Designing an antibody against a KTSC domain-containing protein

The surface this antibody Fv covers on its target, a KTSC domain-containing protein, combines helices bearing aromatic and charged side chains, a charged loop and an adjoining strand. All structures and outcomes here are computed predictions, untested by experiment.

Target: MNRQTVNSSNIVSIGYNPINRILEIEFKNGVYQYNGISSEIYEKLMNSPSKGKFFYSFIRDKYITKKIV

Starting design: VH: QVHLVQSGSELKKPGASVKVSCKASGYTIKDQDIKWVRQAPGQGLEWMGWIYEGDDLIAYAQGFTGRFVFSLDTSVDTAFLEISSLKTEDTGIYYCATSVSDYDEETGEYGHIRSVWGRGTLVTVSS VL: QSVLTQPPSASGTPGQSVNISCSGSSSNVGLDGVYWYQQLPGTAPKLLIYRDDERISGVPDRFSGSKSDTSASLAISGLRSEDEADYYCATDSLDELHKLFGGGTKLTVL

This is the structural model for those sequences.
Amino acid sequence: MNRQTVNSSNIVSIGYNPINRILEIEFKNGVYQYNGISSEIYEKLMNSPSKGKFFYSFIRDKYITKKIV
Amino acid sequence: QVHLVQSGSELKKPGASVKVSCKASGYTIKDQDIKWVRQAPGQGLEWMGWIYEGDDLIAYAQGFTGRFVFSLDTSVDTAFLEISSLKTEDTGIYYCATSVSDYDEETGEYGHIRSVWGRGTLVTVSS
Amino acid sequence: QSVLTQPPSASGTPGQSVNISCSGSSSNVGLDGVYWYQQLPGTAPKLLIYRDDERISGVPDRFSGSKSDTSASLAISGLRSEDEADYYCATDSLDELHKLFGGGTKLTVL
């Protein structure tokens, strides 16, 4: 999955596949996939002034999550 | 096993300060957010906000952006809530909480959420 | 202003079923997952339902959740006296970047 680099202290890059609704996030310590993310949530994440706060408020522990790296 | 152990009840006068502690055991507090929830006597649950050390992230809900301060001491795996300039309407039970997802090493998936709550700290503010 | 509305009380007899409603909006209930908490008297809240309809491990299958466009429901079948508690719905408000709790529903088992 192609990811784009973002400005965050913990998140390195973010990618999204709208067909299978998988959000992929590279952290400093690993890469994780979140299943079932809507395009609206992805757009709000990418437009958030703090992607870390958005992640911990709305994504973490809300979706089936797989560590891939 | 993951546990959150909160400090004991507090009785304070208006204008004082209080600092409630929330000690984590069975995991490293650095890797999890700590959420704070207030419950006034006979009332429902109020979301106060959360703190996560990994990105120096703190979020306060509306109404909790002034006199309420969250902090962490990762050397002792303890989160703190400090309330300054106490008012009688600050009386209530203050809970800390976190969520833990179980990891399955065979599938590489985080599946089942466990919600972990402290027992609450009663703060009573009266003249 | 984002508000989750629950009936203040509900009741049923042992063995029957009850539904507890949670009314919100398309911008919270319709966009995000709804959580259900049980608070037994004198105890901390306990998460029962995660993301609309997923039971937390150890929660009996007589507890179930469902959701429509702007509302959610917690169904409790086979009511038992130990189900007497306060029940809260919760969801995230994407517009406010924080969680919302419903006002709570006191369930009485007669």

Numbering is sequential along each chain. Antibody residues are marked VH or VL; unmarked residues are the target's. Each design is compared with the reference, the best so far.

1. Problem: VH Asp55 contacts Asn10, VL Leu31 Glu40, VL Arg51 Lys62, and VL Leu94 Lys44, Phe54 and Phe58. What follows from VH D55G with VL L31K, R51P and L94F? Solution: Predicted binding is weaker. No reliable pose emerges, so the cause is unclear.

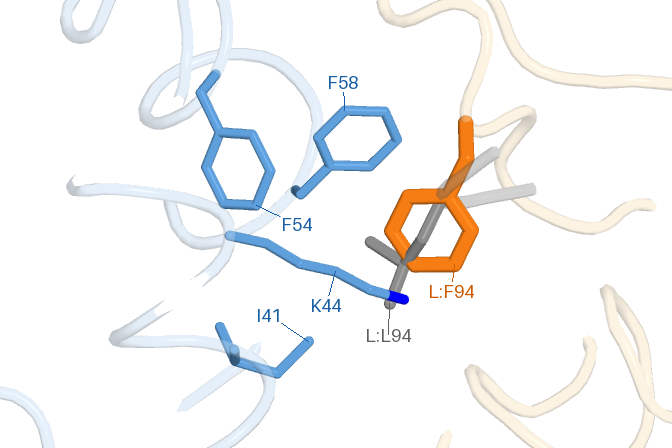
VL L94F near Ile41, Lys44, Phe54 and Phe58, with the old side chain gray, the new orange and the target blue. Here and below, any dashes link polar atoms that lie close in one sampled model; the text counts only contacts that most of the models share.

2. Problem: VH Ile58 and Tyr110 hydrogen-bond through their backbones to Lys53 and Thr65, VL Arg51 bonds to Lys62, and VL Ser93 grazes Phe58. How do VH I58V and Y110L with VL R51D and S93T fare? Solution: This is a poorer predicted binder, with a placement too uncertain to explain why.

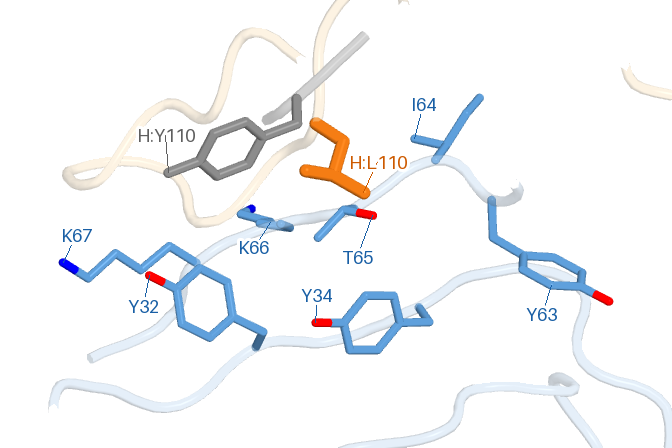
VH Y110L, overlaid on the earlier pose, near Tyr32 and Thr65.

3. Problem: VH Leu57 rests on Gly52 and Tyr56, while VH Gly108 skims the strand from Thr65 to Lys67. What do VH L57E and G108K do? Solution: Predicted binding is about the same. VH Glu57 leaves Tyr56, while VH Lys108 meets Lys66 and pairs backbones with Lys67. Loss and gain may cancel.

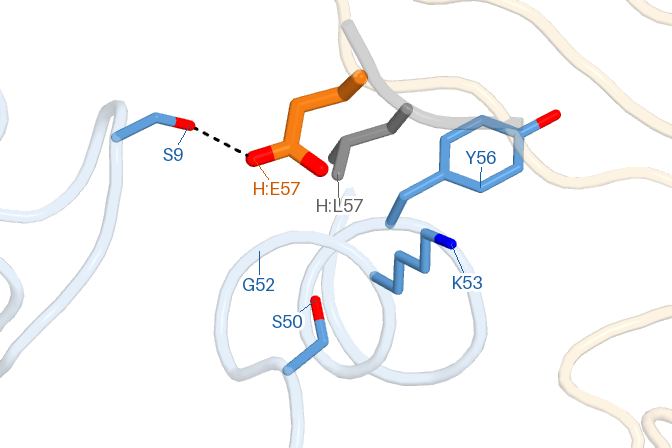
VH L57E near Gly52, Lys53 and Tyr56.

4. Problem: VH Tyr110 lies on Thr65, and VL Leu31 on Glu40. What about VH Y110R with VL L31F? Solution: Predicted binding hardly changes. The arginine keeps the backbone bond to Thr65 and forms a salt bridge with Asp61, perhaps offset by repulsion from Arg60. The phenylalanine reaches Ile41, Lys44 and Phe58.

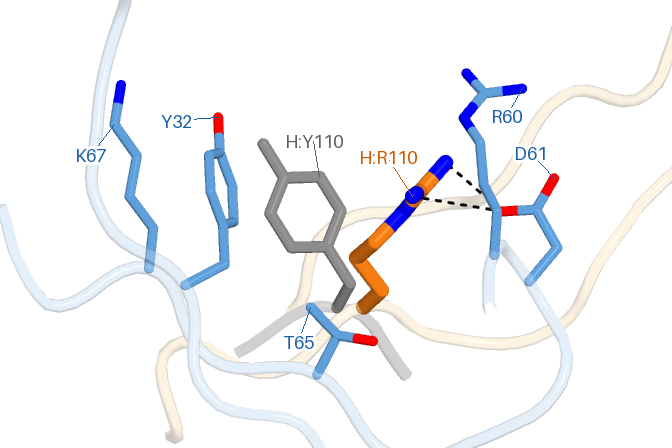
VH Y110R near Arg60, Asp61 and Thr65.

5. Problem: VH Gly111 has no lasting contact, and VL Asp32 forms a salt bridge with Lys62. What happens with VH G111Y and VL D32F? Solution: Predicted binding is much stronger, making this the reference. VH Tyr111 covers Ile64, VL Phe32 settles against Ile41 and Phe58, and VH His112 gains hydrogen bonds to Tyr63 and Thr65. Burying hydrophobic surface probably outweighs the lost bridge, though neither mutation is tested alone.

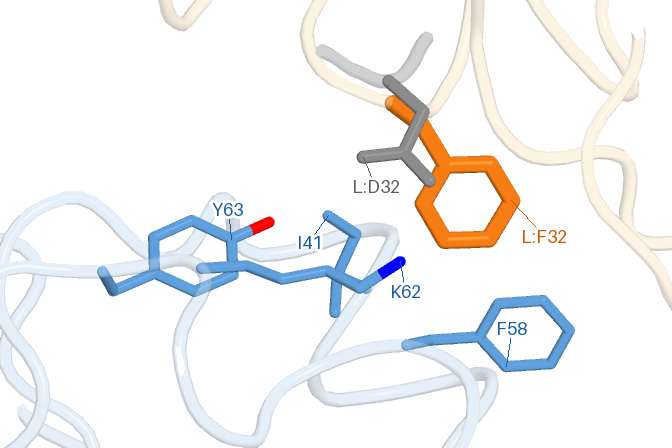
VL D32F among Ile41, Phe58, Lys62 and Tyr63.

6. Problem: The VH Asp31 backbone bonds to Arg60, and VH Trp50 leans on Tyr56. Do VH D31Q and W50Y matter? Solution: Predicted binding stays level. The backbone bond survives, and VH Tyr50 trades packing for a hydrogen bond to Ser57, apparently an even exchange.

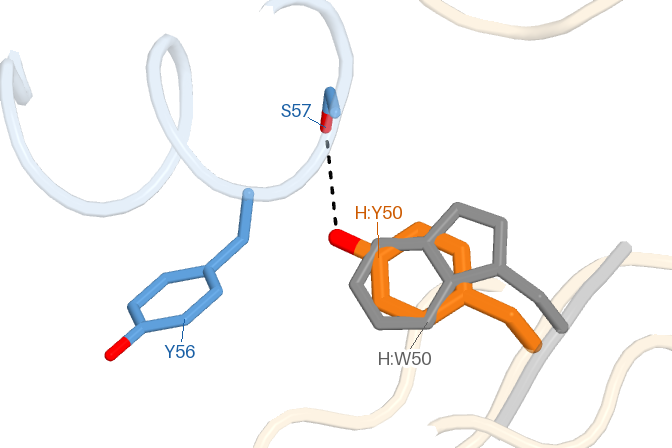
VH W50Y beside Tyr56 and Ser57.

7. Problem: VH Thr107 brushes Lys66, and VL Leu31 sits against Glu40 and Ile41. How do VH T107S and VL L31K fare? Solution: The design is a far poorer predicted binder, without a dependable pose. Lysine may suit Ile41 badly despite the neighbouring acid, but that is conjecture.

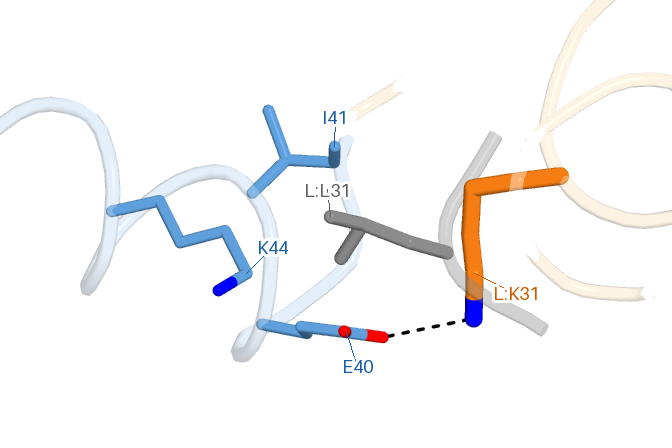
VL L31K near Glu40, Ile41 and Lys44.

8. Problem: VH Gly108, Tyr110 and Tyr111 line the stretch from Ile64 to Lys67, and VL Arg51 contacts Tyr63. What comes of VH G108L, Y110H and Y111D with VL R51L? Solution: Predicted binding is much weaker, and no pose is trustworthy. Putting a charge where a ring covered Ile64 is one possible cause.

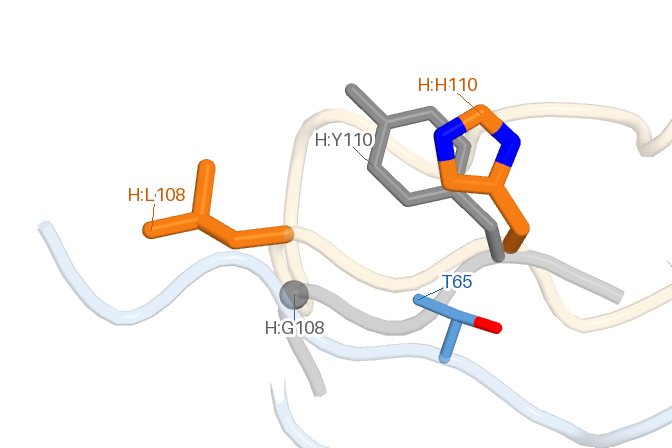
VH Y110H and G108L near Thr65.

9. Problem: Neither VH Ser99 nor VL His98 touches the target consistently. Can VH S99T and VL H98A make a difference? Solution: This better predicted binder becomes the reference. VH Thr99 only grazes Asp61 and VL Ala98 makes no stable contact, leaving the gain unexplained.

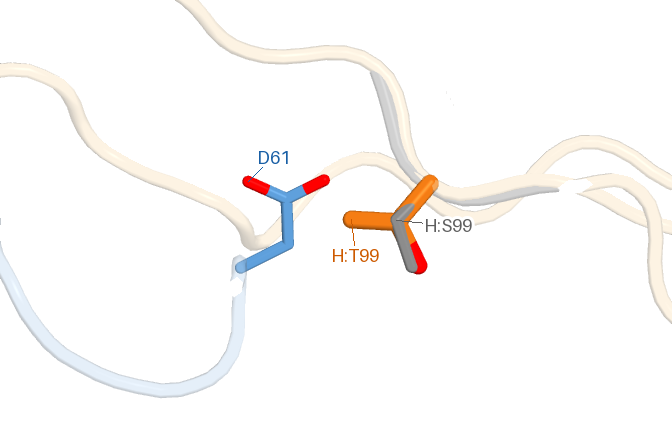
VH S99T near Asp61.

10. Problem: VH Asp55 and Val100 now lack persistent contacts. What do VH D55A and V100Y bring? Solution: Predicted binding is weaker. The alanine meets Asn10 and Tyr56 and the tyrosine skims Asp61, but VH Glu109 and Tyr111 leave Ile64, which may cost more.

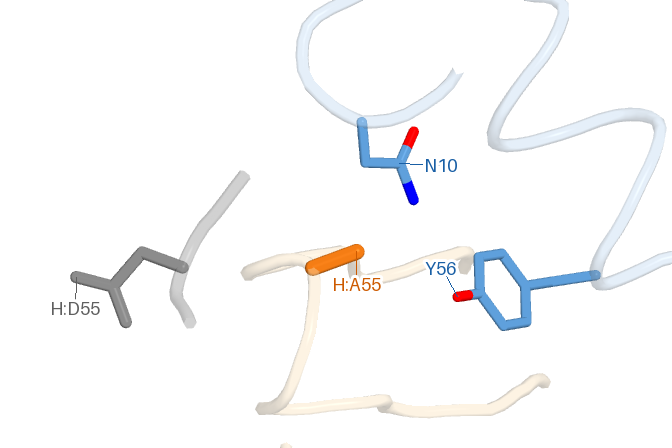
VH D55A near Asn10 and Tyr56, with the old binder overlaid on the new pose.

11. Problem: VH Glu109 lies against Ile64 and Lys66, and VL Phe32 against Ile41 and Phe58. What of VH E109Q with VL F32N? Solution: Much weaker binding is predicted. The glutamine loses Lys66, and the asparagine only brushes Ile41 and Tyr63. A small polar group probably cannot replace the ring on this hydrophobic patch.

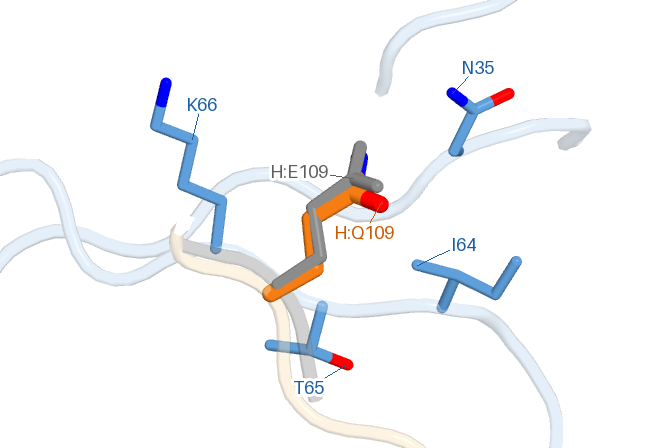
VH E109Q near Ile64, Thr65 and Lys66.

12. Problem: VH Tyr110 pairs backbones with Thr65, and VL Phe32 covers Ile41 and Phe58. How do VH Y110I and VL F32Y compare? Solution: They give a far poorer predicted binder, in a shifted pose. VH Ile110 loses Thr65, while VL Tyr32 leaves Ile41 and bonds to the Phe58 backbone. Either loss could be responsible.

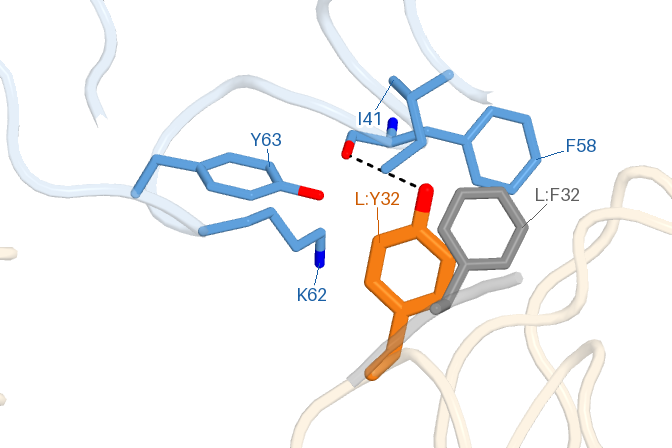
VL F32Y among Ile41, Phe58, Lys62 and Tyr63.

13. Problem: VH Gly108 lightly touches Thr65 and Lys66, and VL Leu97 rests on Phe58. What follows from VH G108W and VL L97K? Solution: Predicted binding is far weaker. The tryptophan engages Lys66 and Lys67, but the lysine scarcely reaches Phe58, and Ile64 loses VH Glu109 and Tyr111. Reduced hydrophobic packing is a plausible cause.

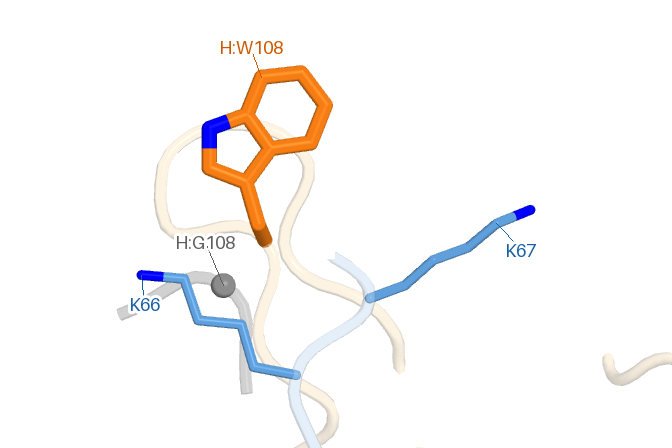
VH G108W beside Lys66 and Lys67.

14. Problem: VH Ile58 grazes Lys53, VH Glu109 contacts Ile64 and Lys66, and VH Val100 and VL Gly33 have no regular partner. What about VH I58S, V100Y and E109I with VL G33Y? Solution: Predicted binding is stronger, and this becomes the reference. The VH Ser58 backbone bonds to Lys53, VH Tyr100 brushes Asp61, VH Ile109 lies along Lys66, and VL Tyr33 meets Tyr63. Together these may compensate for VH Tyr111 leaving Ile64.

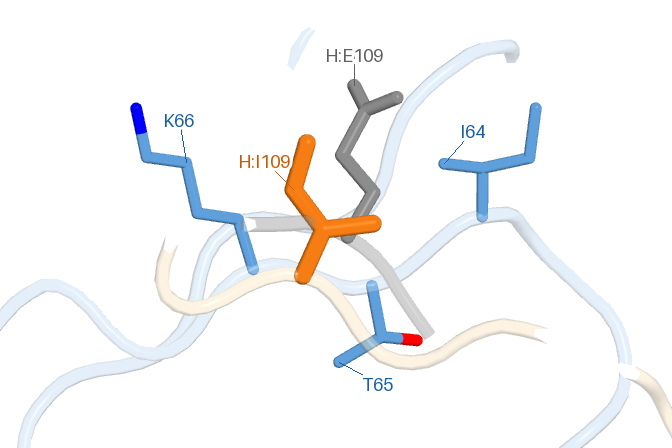
VH E109I near Ile64, Thr65 and Lys66.

15. Problem: VH Ile109 contacts Lys66, and VL Arg51 spans Tyr63 and Ile64. How do VH I109V and VL R51N fare? Solution: The result is a poorer predicted binder. Valine keeps Lys66, whereas asparagine merely skims Lys62, suggesting that arginine's reach matters.

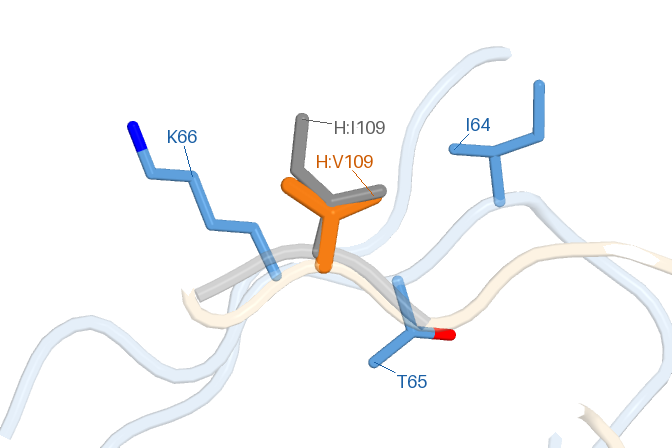
VH I109V near Ile64, Thr65 and Lys66.

16. Problem: VH Leu57 touches Tyr56, and VH Tyr110 lies on the target's Tyr32 and Thr65. What do VH L57T and Y110F change? Solution: Predicted binding is essentially unchanged. Both keep their contacts, including the backbone bond to Thr65, so the tyrosine hydroxyl seems dispensable.

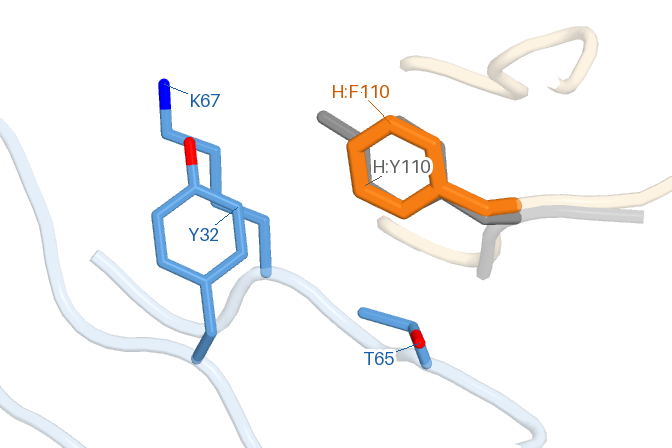
VH Y110F near Tyr32, Thr65 and Lys67.

17. Problem: VH Asp33 sits near the like-charged Asp61, and VL Leu31 contacts Glu40 and Ile41. What happens with VH D33E and VL L31H? Solution: Predicted binding is much weaker. The glutamate grazes Tyr56, the histidine keeps only Glu40, and VL Leu94 loses Phe54. Thinner hydrophobic contact may be to blame.

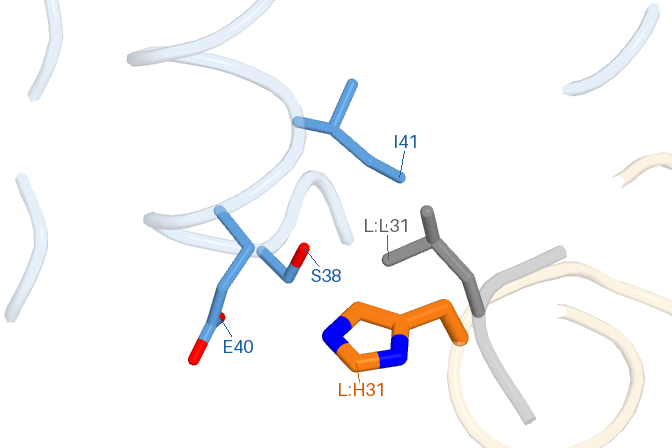
VL L31H near Ser38, Glu40 and Ile41.

18. Problem: VH Gly108 pairs backbones with Lys67, and VH Ile109 rests on Lys66. What comes of VH G108D and I109V? Solution: This is a better predicted binder and the new reference. Both contacts persist, the aspartate also lies against Lys67, and VH Ser101 gains hydrogen bonds to Asp61. An acid plausibly suits these lysines, although no salt bridge appears. That VH I109V also occurs here points further toward VL R51N as the liability in design 15.

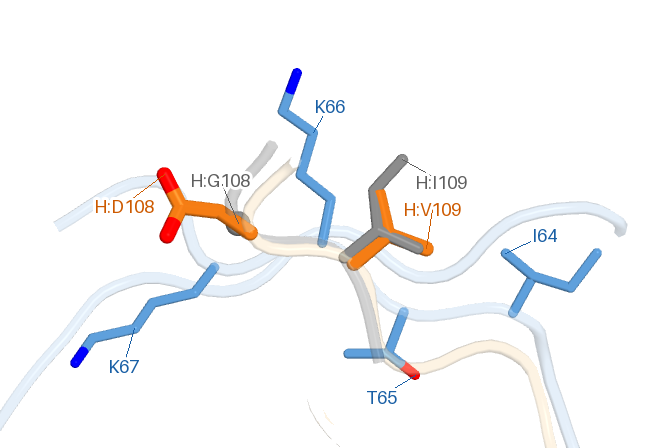
VH G108D and I109V along Ile64, Thr65, Lys66 and Lys67.

Design 18 is the best overall, a far better predicted binder than the start, with a confidently modelled interface. It carries VH I58S, S99T, V100Y, G108D, E109V and G111Y, and VL D32F, G33Y and H98A.

Final design: VH: QVHLVQSGSELKKPGASVKVSCKASGYTIKDQDIKWVRQAPGQGLEWMGWIYEGDDLSAYAQGFTGRFVFSLDTSVDTAFLEISSLKTEDTGIYYCATTYSDYDEETDVYYHIRSVWGRGTLVTVSS VL: QSVLTQPPSASGTPGQSVNISCSGSSSNVGLFYVYWYQQLPGTAPKLLIYRDDERISGVPDRFSGSKSDTSASLAISGLRSEDEADYYCATDSLDELAKLFGGGTKLTVL

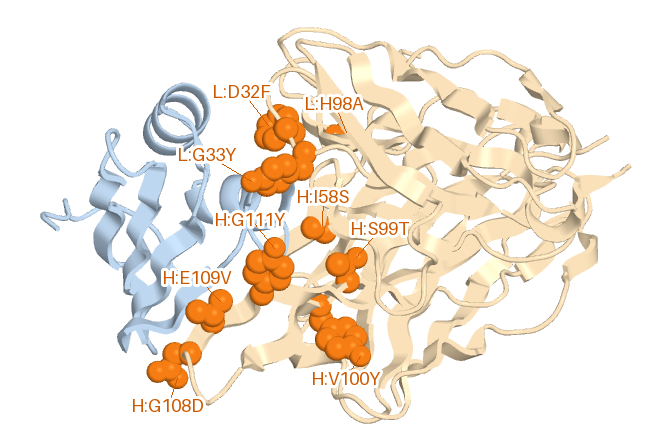
The final complex, with the target pale blue, the binder pale orange and side chains that differ from the start as orange spheres.

On the helical patch of Ile41, Phe54 and Phe58, the predictions favor hydrophobic side chains: phenylalanine at VL 32 and leucines at VL 31, 94 and 97. Around Tyr63 and Ile64 they favor tyrosines at VH 111 and VL 33, and the long VL Arg51. Along the strand they favor backbone pairing with Thr65 and Lys67, with tyrosine or phenylalanine at VH 110 (arginine also appears tolerated), a small hydrophobe at VH 109 and aspartate at VH 108. VH Trp50 and Tyr52 cover Tyr56, and VL Asp92 balances the charge of Lys62.

The predictions argue against making VL 31, 32 or 97 more polar, replacing VL Arg51, or losing the pairing with Thr65. Because mutations always come in groups, each of these preferences remains an inference.